Scientist: The surface to cover on this HAD family hydrolase is a broad patch of helices and loops, where greasy spots sit among charged and polar ones. The binder is a minibinder of three helices joined by loops. Here are the two starting sequences.
Target: MPKKDEIKWLFFDVGSTLVDESKVYEDRMKRIADLSGLTYEQIYKYAMSFYKENKKGDLEVARQLGVKLPKWESQYERLYTDTKDCLKKLSRIYKIGVIANQSLGTSERLENLGVRKYLDLIIASAEEGVSKPDRCIFEIALERSSCKTENAVMIGDRIDNDIVPAKQLGMKTIWVKQGFGSLWNITDESEKADMEINNLSDVLKYL
Starting binder: MELTRKQRFLILMALHFARQANPGDKDIEETYQKVKAVFRKANGDSDDDSEENYPVDDEDDKWYRLR

Predicted complex (target, then binder):
């Protein structure tokens, strides 16, 4: 394991890592309920049962019901209460980047949330034309940061999108068990992050 | 006589919960898989379970695997 003093770059996911998406998911699943004539409580229960099988539960429910996945209403996104303070403290020690599956306009949305000033690099899938879990998006981040893999940490909430591909490249990995990604069932060694934390700011205990 | 898509979904979810409550029960698992396959054909769904091809309400949300 690389030593703490060898780490130079921290790469964060955005959704359910820096940004609390819970109200956006709630809104989307309420609209699936309305379109299908089922209750929100039913849709939520069904979605969670699929998340426990390592699927995107809201999408799976929408697919099986034959309804379009409702629009992601990003205006309901909020920072976690600890995001700004955490990034402020870390930015004094490390270079901070983002590697995110995000639509166009990622930098502007992060600016509106008040965290852009702590970020040294933003790699967003819509702008790059490649997305997680494709290793290429991580390689782009490493190239543009001029950072060696052994000097970088990937911090994210999704085992499939964040942990596995970063680990395969040799980055240190921290799984943040926020959001529905926390329901992931670990199936083998390739899915085990170097560290697991329950809240974003817990990262300060280790970095 | 004919089940609606919503009724097929509710039946499949009942089997889904039953198989999750009874891991290792081969009869329940086989029944679930067979019913799932029959209902996918009845629904006209693709055999391809790729999430990246499922239609979304917003073209920017075609990156649904972004979430």
């Amino acid at each position: 394991m690389p030593k703490k003093d060898e780490i130079k770059w921290l790469f964060f996911d955005v959704g359910s890592t820096l940004v609390d998406e819970s109200k956006v998911y709630e809104d989307r699943m309420k609209r699936i309920a309305d379109l299908s004539g089922l209750t929100y409580e039913q849709i939520y229960k069904y979605a969670m049962s699929f998340y426990k099988e390592n699927k995107k539960g809201d999408l799976e429910v929408a697919r099986q019901l034959g309804v379009k996945l409702p629009k992601w209403e990003s205006q309901y996104e909020r920072l976690y209460t600890d995001t700004k303070d955490c990034l402020k403290k870390l930015s004094r020690i490390y270079k901070i980047g983002v590697i995110a599956n995000q639509s166009l306009g990622t930098s502007e949305r992060l600016e509106n949330l008040g965290v852009r000033k702590y970020l040294d690099l933003i790699i967003a899938s819509a702008e790059e034309g490649v997305s997680k879990p494709d290793r290429c998006i991580f390689e782009i981040a490493l190239e543009r940061s001029s950072c060696k893999t052994e000097n970088a940490v990937m911090i994210g909430d999704r085992i499939d999108n964040d942990i596995v591909p970063a680990k395969q490249l040799g980055m240190k990995t921290i799984w943040v068990k926020q959001g529905f990604g926390s329901l992931w069932n670990i199936t083998d060694e390739s899915e085990k992050a170097d560290m697991e934390i329950n809240n974003l700011s817990d990262v300060l205990k280790y970095l | 006589m004919e089940l609606t898509r919503k009724q097929r979904f509710l039946i499949l979810m009942a089997l889904h919960f039953a198989r999750q409550a009874n891991p290792g029960d081969k009869d329940i698992e086989e029944t679930y898989q067979k019913v799932k396959a029959v209902f996918r054909k009845a629904n006209g769904d693709s055999d391809d379970d790729s999430e990246e091809n499922y239609p979304v309400d917003d073209e920017d949300d075609k990156w649904y695997r972004l979430r």
What lies where?

Colleague: Binder helix 1 runs along target residues L38, Y46, S49, F50 and E53. The loop before helix 3 follows L59 to W72, and helix 3 with the tail reaches N101 to S103 and S125 to S131. Nobody has measured an affinity here; the structures and the outcomes are all computed.

Scientist: Start with K6D and H16N on helix 1, Y64V on helix 3 and L66K just after it. How does that variant do?

Colleague: It is predicted to destabilize the complex strongly, so the start remains the best design so far. K6 hydrogen-bonds to the target's backbone at S36 and G37 and covers L38, H16 bonds to S49, Y64 covers L59 and L66 touches N101. The variant can't be placed reliably, so its new contacts are unreadable. Reversing the charge at 6 may cost those backbone bonds, but four mutations share the result.

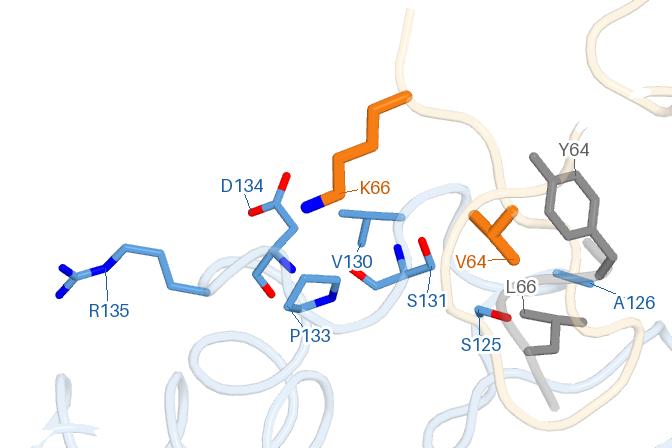
Binder mutations Y64V and L66K near target residues S125, A126 and S131, with old side chains gray, new ones orange and target residues blue, the variant laid onto the earlier design's pose. Throughout, dashed lines are the polar contacts of just the one model drawn; the text counts only contacts that most of the models share.

Scientist: Next, K6E and H16K on helix 1, with D61Y on helix 3?

Colleague: This variant is a poorer predicted binder and is not kept. K16 still covers S49 and F50 and gains a salt bridge with E53. But E6 only grazes S36 and L65, while Y61 rests on L69, giving up D61's salt bridge with R28 and its bond to the W72 backbone. Those polar losses probably outweigh the gain at 16.

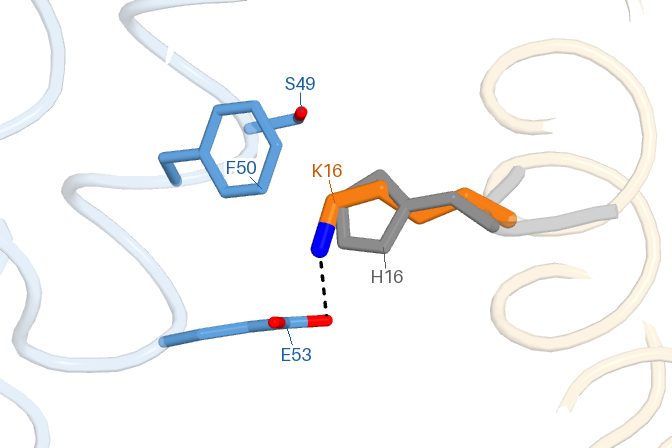
Binder mutation H16K beside target residues S49, F50 and E53.

Scientist: What about R5Y and L10E on helix 1 plus Y54K in the loop?

Colleague: Predicted binding diminishes greatly, and the start still stands. R5 bonds to the backbone of R63 and Q64 and lies on L65 and G66. Y54 covers L59, A62, R63 and V67, while L10 has only light contact. No dependable placement exists for the variant. One plausible cost is a charged lysine replacing an aromatic ring among L59, A62 and V67.

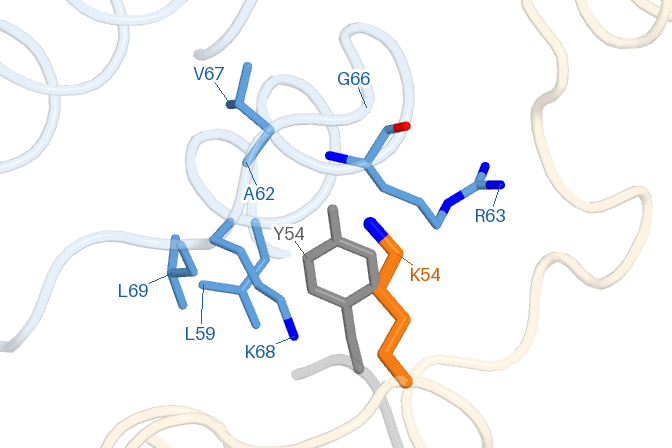
Binder mutation Y54K beside target residues L59, A62, R63 and V67.

Scientist: Now E51Y and D57E in the loop, and R65Y on helix 3?

Colleague: This one is predicted to boost binding, and all three mutations carry forward. Y51 trades a salt bridge with K56 for wider packing over K56, L59, E60 and R63, plus a hydrogen bond to E60. E57 keeps its backbone pairing with L69 and adds a salt bridge with R31. Y65 has only slight contact, as R65 did. The extra length of glutamate probably helps it reach R31, though no single mutation can be credited.

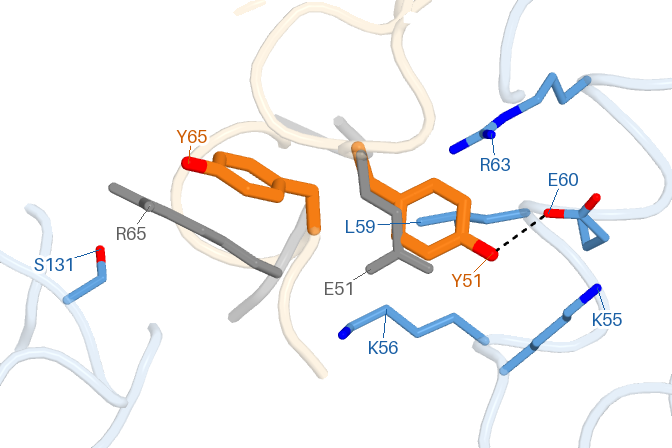
Binder mutations E51Y and R65Y near target residues K56, L59, E60 and R63.

Scientist: On that design, try R19H on helix 1, Y51D in the loop and R67L in the tail.

Colleague: A poorer predicted binder, so it is dropped. H19 loses the salt bridge with E53, and L67 loses the one with E21. D51 forms salt bridges with K56 and R63 but gives up much of the tyrosine's packing. It also sits near E60, where two negative charges likely repel.

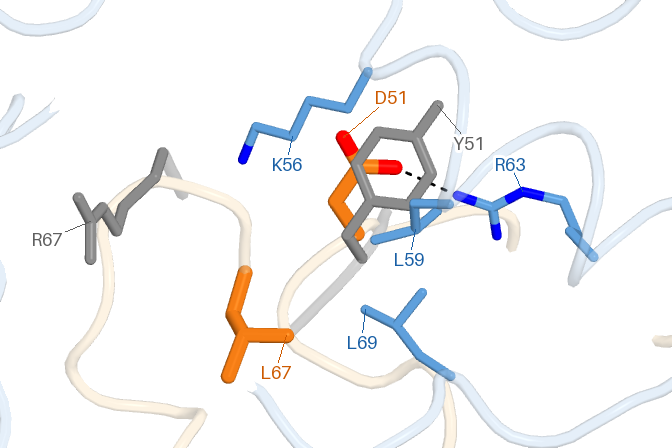
Binder mutations Y51D and R67L near target residues K56, L59, R63 and L69, with the old binder laid onto the new pose.

Scientist: And M13K and R19I on helix 1, Y51R in the loop and L66I in the tail?

Colleague: That combination is predicted to destabilize the complex severely; the best design so far is unchanged. M13 nestles against Y46 and F50, R19 pairs with E53, and L66 covers S131 while its backbone bonds to N161. The model finds no trustworthy arrangement for the variant. A charge at 13 probably suits the aromatic Y46 and F50 poorly, but the mutations aren't separated.

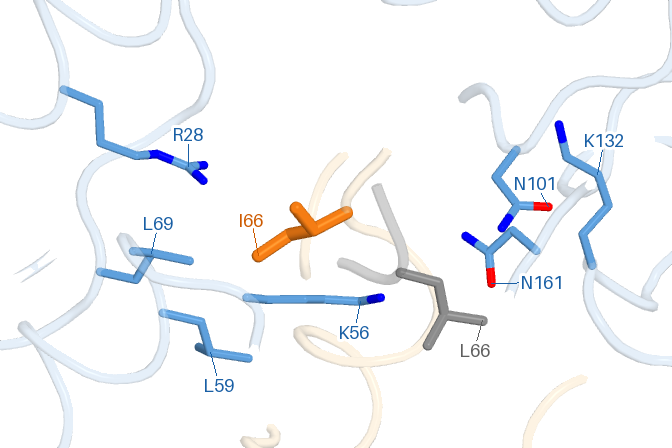
Binder mutation L66I near target residues L59, L69, N101 and N161.

Scientist: How about Q20H on helix 1, D49N in the loop, D61A on helix 3 and R67K in the tail?

Colleague: Binding is predicted to diminish, and none of the four is retained. H20 keeps its bond to E53 but loses the S49 backbone. N49 only brushes R63, which D49 held by a salt bridge; being neutral, asparagine can't replace that. A61 leaves K71 and W72 uncovered, and K67 no longer pairs with E21.

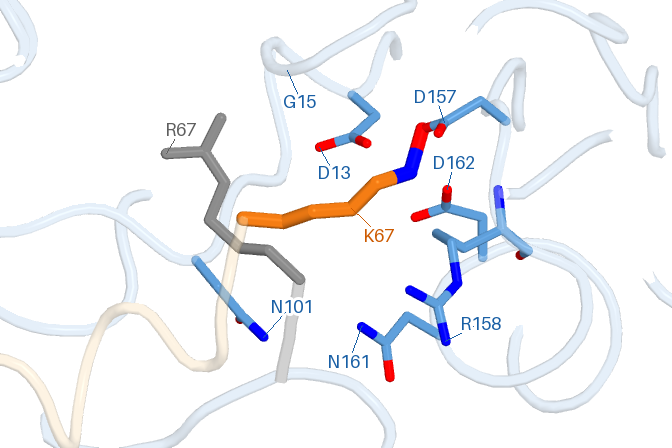
Binder mutation R67K near target residues G15, N101, R158 and N161.

Scientist: Then H16L and R19K on helix 1, R40K on helix 2 and D60E on helix 3?

Colleague: The complex is predicted to be more stable, so this variant becomes the best design so far. L16 gives up a hydrogen bond to S49 but covers S49, F50 and E53. K19 preserves the salt bridge with E53. Position 40 has no lasting contact either way, and E60 just skims S103 and L104. A nonpolar side chain plausibly suits F50 better, though the four arrive together.

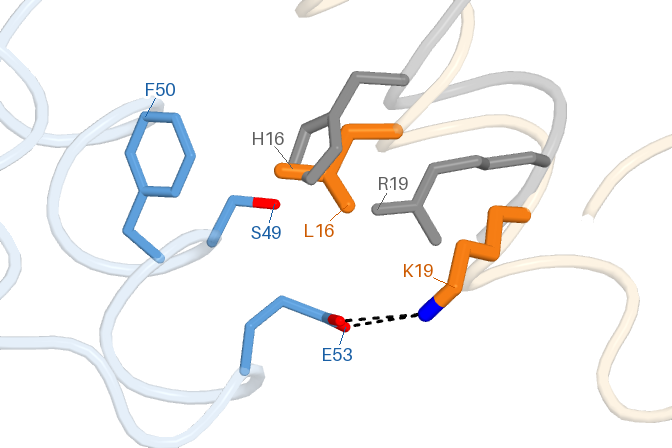
Binder mutations H16L and R19K beside target residues S49, F50 and E53.

Scientist: From there, R5S and L12N on helix 1, S50W in the loop and W63Q on helix 3?

Colleague: It is a far poorer predicted binder and is set aside. The binder shifts on the target. S5 barely meets Q64, probably because serine is too short to replace arginine's contacts. W50 lies on R63 but loses S50's backbone bond to it. Q63 reaches S103 and A126, without W63's hold on S125 and G129. N12 changes little.

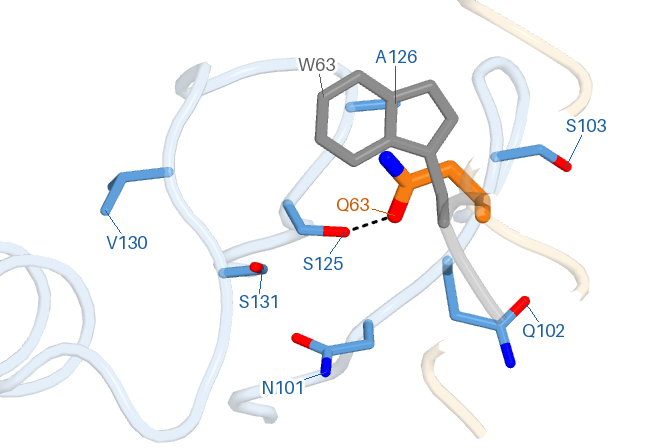
Binder mutation W63Q near target residues S103, S125 and A126.

Scientist: Four on helix 1, then: K6L, F9V, M13V and L16R?

Colleague: Predicted binding drops sharply, and the previous best holds. K6 bonds to the S36 and G37 backbone, F9 covers L38, Y46, Q64 and L65, M13 meets Y46 and F50, and L16 lies on F50. The variant has no reliable pose to compare. Valine is smaller than phenylalanine or methionine, so it probably covers less of this greasy strip.

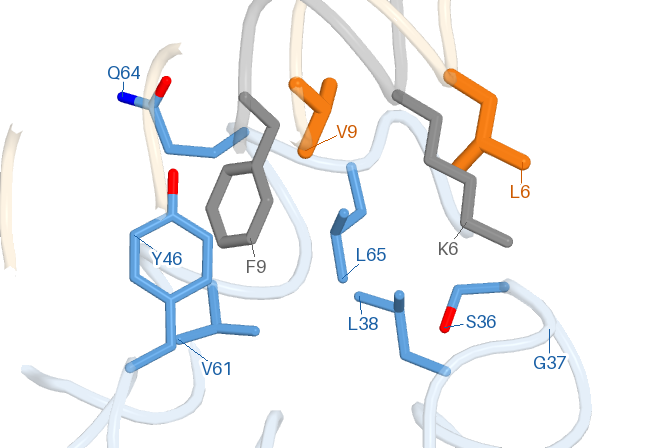
Binder mutations K6L and F9V near target residues S36, G37, L38, Y46 and L65.

Scientist: What do R5F, M13L and F17H on helix 1 do with E57G in the loop?

Colleague: Together they are predicted to destabilize the complex by a wide margin, and they are not adopted. R5 holds the R63 and Q64 backbone, F17 covers K45, Y46 and S49, and E57 pairs with R31. Again the placement is too uncertain to read. Glycine has no side chain to pair with R31, which may be part of the cost.

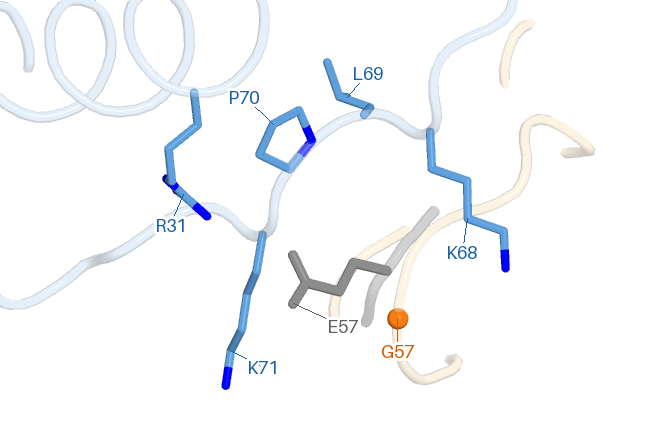
Binder mutation E57G near target residues R31, L69, P70 and K71.

Scientist: Consider Y54V and V56A in the loop, with E60Q and Y65I on helix 3.

Colleague: Predicted binding stays about level, so the best design so far is kept as it is. V54 retains only R63, losing Y54's bonds to the backbone of A62, R63 and V67. A56 hardly reaches L69, Q60 behaves like E60, and I65 keeps L59 but not L69. The contacts don't explain why these losses cost so little.

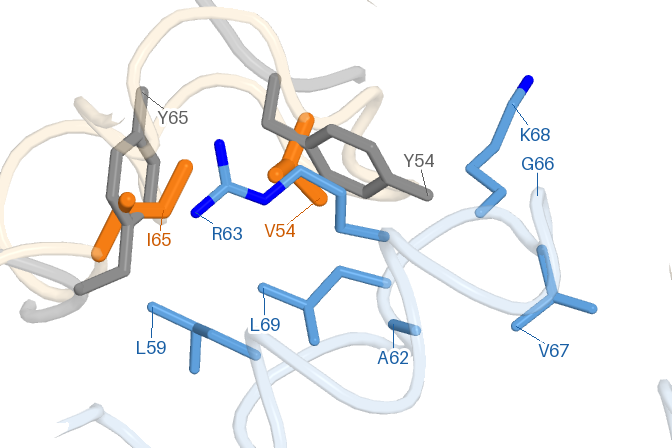
Binder mutations Y54V and Y65I near target residues L59, A62, R63, V67 and L69.

Scientist: Next come Y51F and D58F in the loop, W63Y on helix 3 and R67E in the tail.

Colleague: That is a poorer predicted binder, and nothing carries over. F51 stays on L59 and R63 but can't make the tyrosine's hydrogen bonds to E60 and R63. The pose moves, and F58, Y63 and E67 all lack steady contact, whereas D58 met K71, W63 met S125, A126 and G129, and R67 paired with E21. A negative charge at 67 probably suits E21 badly.

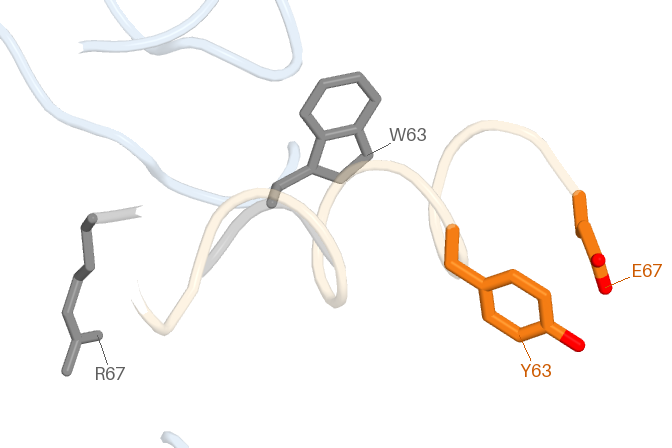
Binder mutations W63Y and R67E, with the old binder laid onto the new pose and no target residue close enough to be drawn.

Scientist: And L16I on helix 1, K36Q on helix 2, E57L in the loop and R67H in the tail?

Colleague: The variant is predicted to diminish binding, leaving the earlier design in place. I16 covers F50 alone. Q36 removes a positive charge close to K55 but makes no contact itself. L57 keeps the backbone pairing with L69, yet a neutral leucine can't form the salt bridge with R31. H67 bonds to W72 and loses E21.

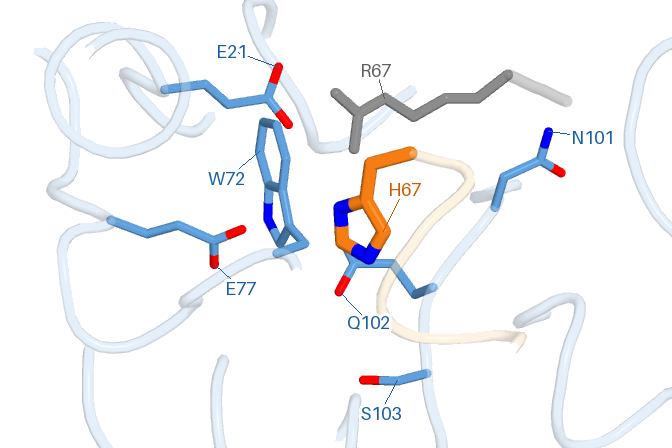
Binder mutation R67H near target residues E21, W72 and Q102, with the old binder laid onto the new pose.

Scientist: Try R5E, F9L and L16Q on helix 1 with R67K in the tail.

Colleague: This is a much poorer predicted binder, so it goes no further. E5 only grazes L65, and its reversed charge probably can't replace R5's bonds to the R63 and Q64 backbone. L9 loses L65 but keeps L38 and Y46. Q16 does bond to S49 and E53, while K67 lies on S131 instead of pairing with E21.

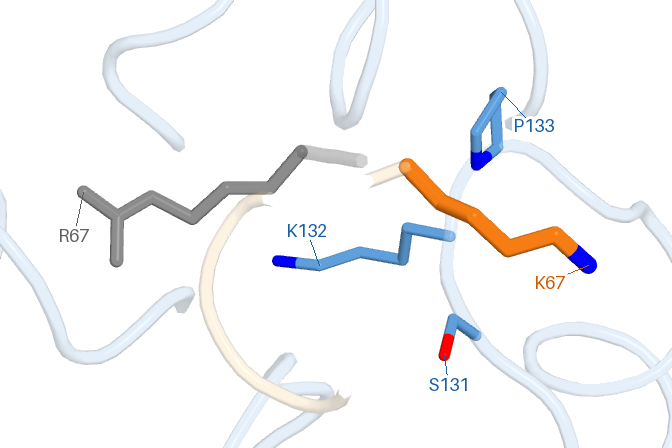
Binder mutation R67K near target residues S131, K132 and P133, with the old binder laid onto the new pose.

Scientist: What of Q20L on helix 1, D49Y and Y51D in the loop, and Y64L on helix 3?

Colleague: The complex is predicted to be destabilized, and the best design so far remains. L20 covers S49 and K52, and L64 covers W72 and Q102, but nonpolar leucine can't make the hydrogen bonds that Q20 had with S49 and E53, or Y64 with Q102 and S103. D51 again pairs with K56 and R63 close to E60. Y49 keeps the backbone bond to R63.

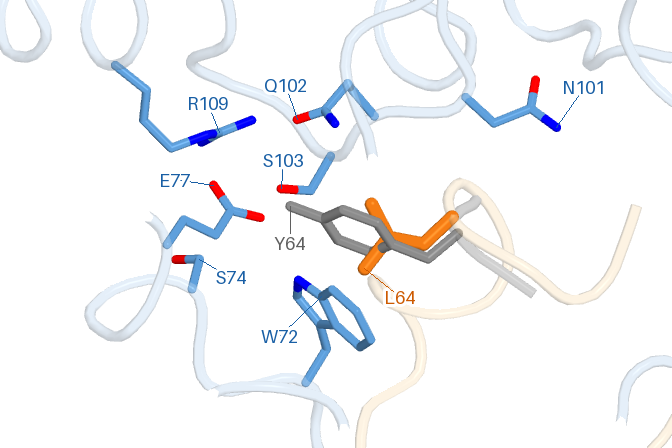
Binder mutation Y64L near target residues W72, Q102 and S103.

Scientist: So which design comes out on top?

Colleague: The one carrying E51Y, D57E, R65Y, H16L, R19K, R40K and D60E. It is predicted to bind far better than the start.
Final binder: MELTRKQRFLILMALLFAKQANPGDKDIEETYQKVKAVFKKANGDSDDDSYENYPVEDEEDKWYYLR

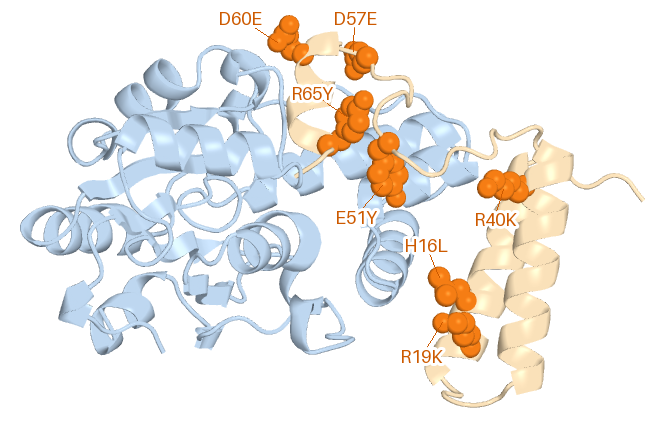
The whole final complex, with the target pale blue, the binder pale orange and the side chains that differ from the start shown as orange spheres.

Scientist: What does this target want from a binder?

Colleague: On helix 1, the predictions favor arginine at 5 and lysine at 6 for the backbone around R63 and S36; every replacement tried there sits in a poorer variant. They also favor large nonpolar side chains at 9, 13 and 16 over L38, Y46 and F50, a positive charge at 19 for E53, and glutamine at 20 for S49 and E53.

Scientist: And the rest?

Colleague: In the loop, tyrosine at 51 combines packing with hydrogen bonds, and glutamate at 57 meets R31. Further on, aspartate at 61, tryptophan at 63, tyrosine at 64 and arginine at 67 look worth keeping. Positions 54, 56, 60 and 65 seem more forgiving, at least of the one set tried together, though a lysine at 54 appears in a much poorer variant. Avoid negative charge near E21 or E60, and short or neutral replacements where a salt bridge is needed. Since mutations always came in groups, each of these is a leaning of the predictions, not an isolated effect.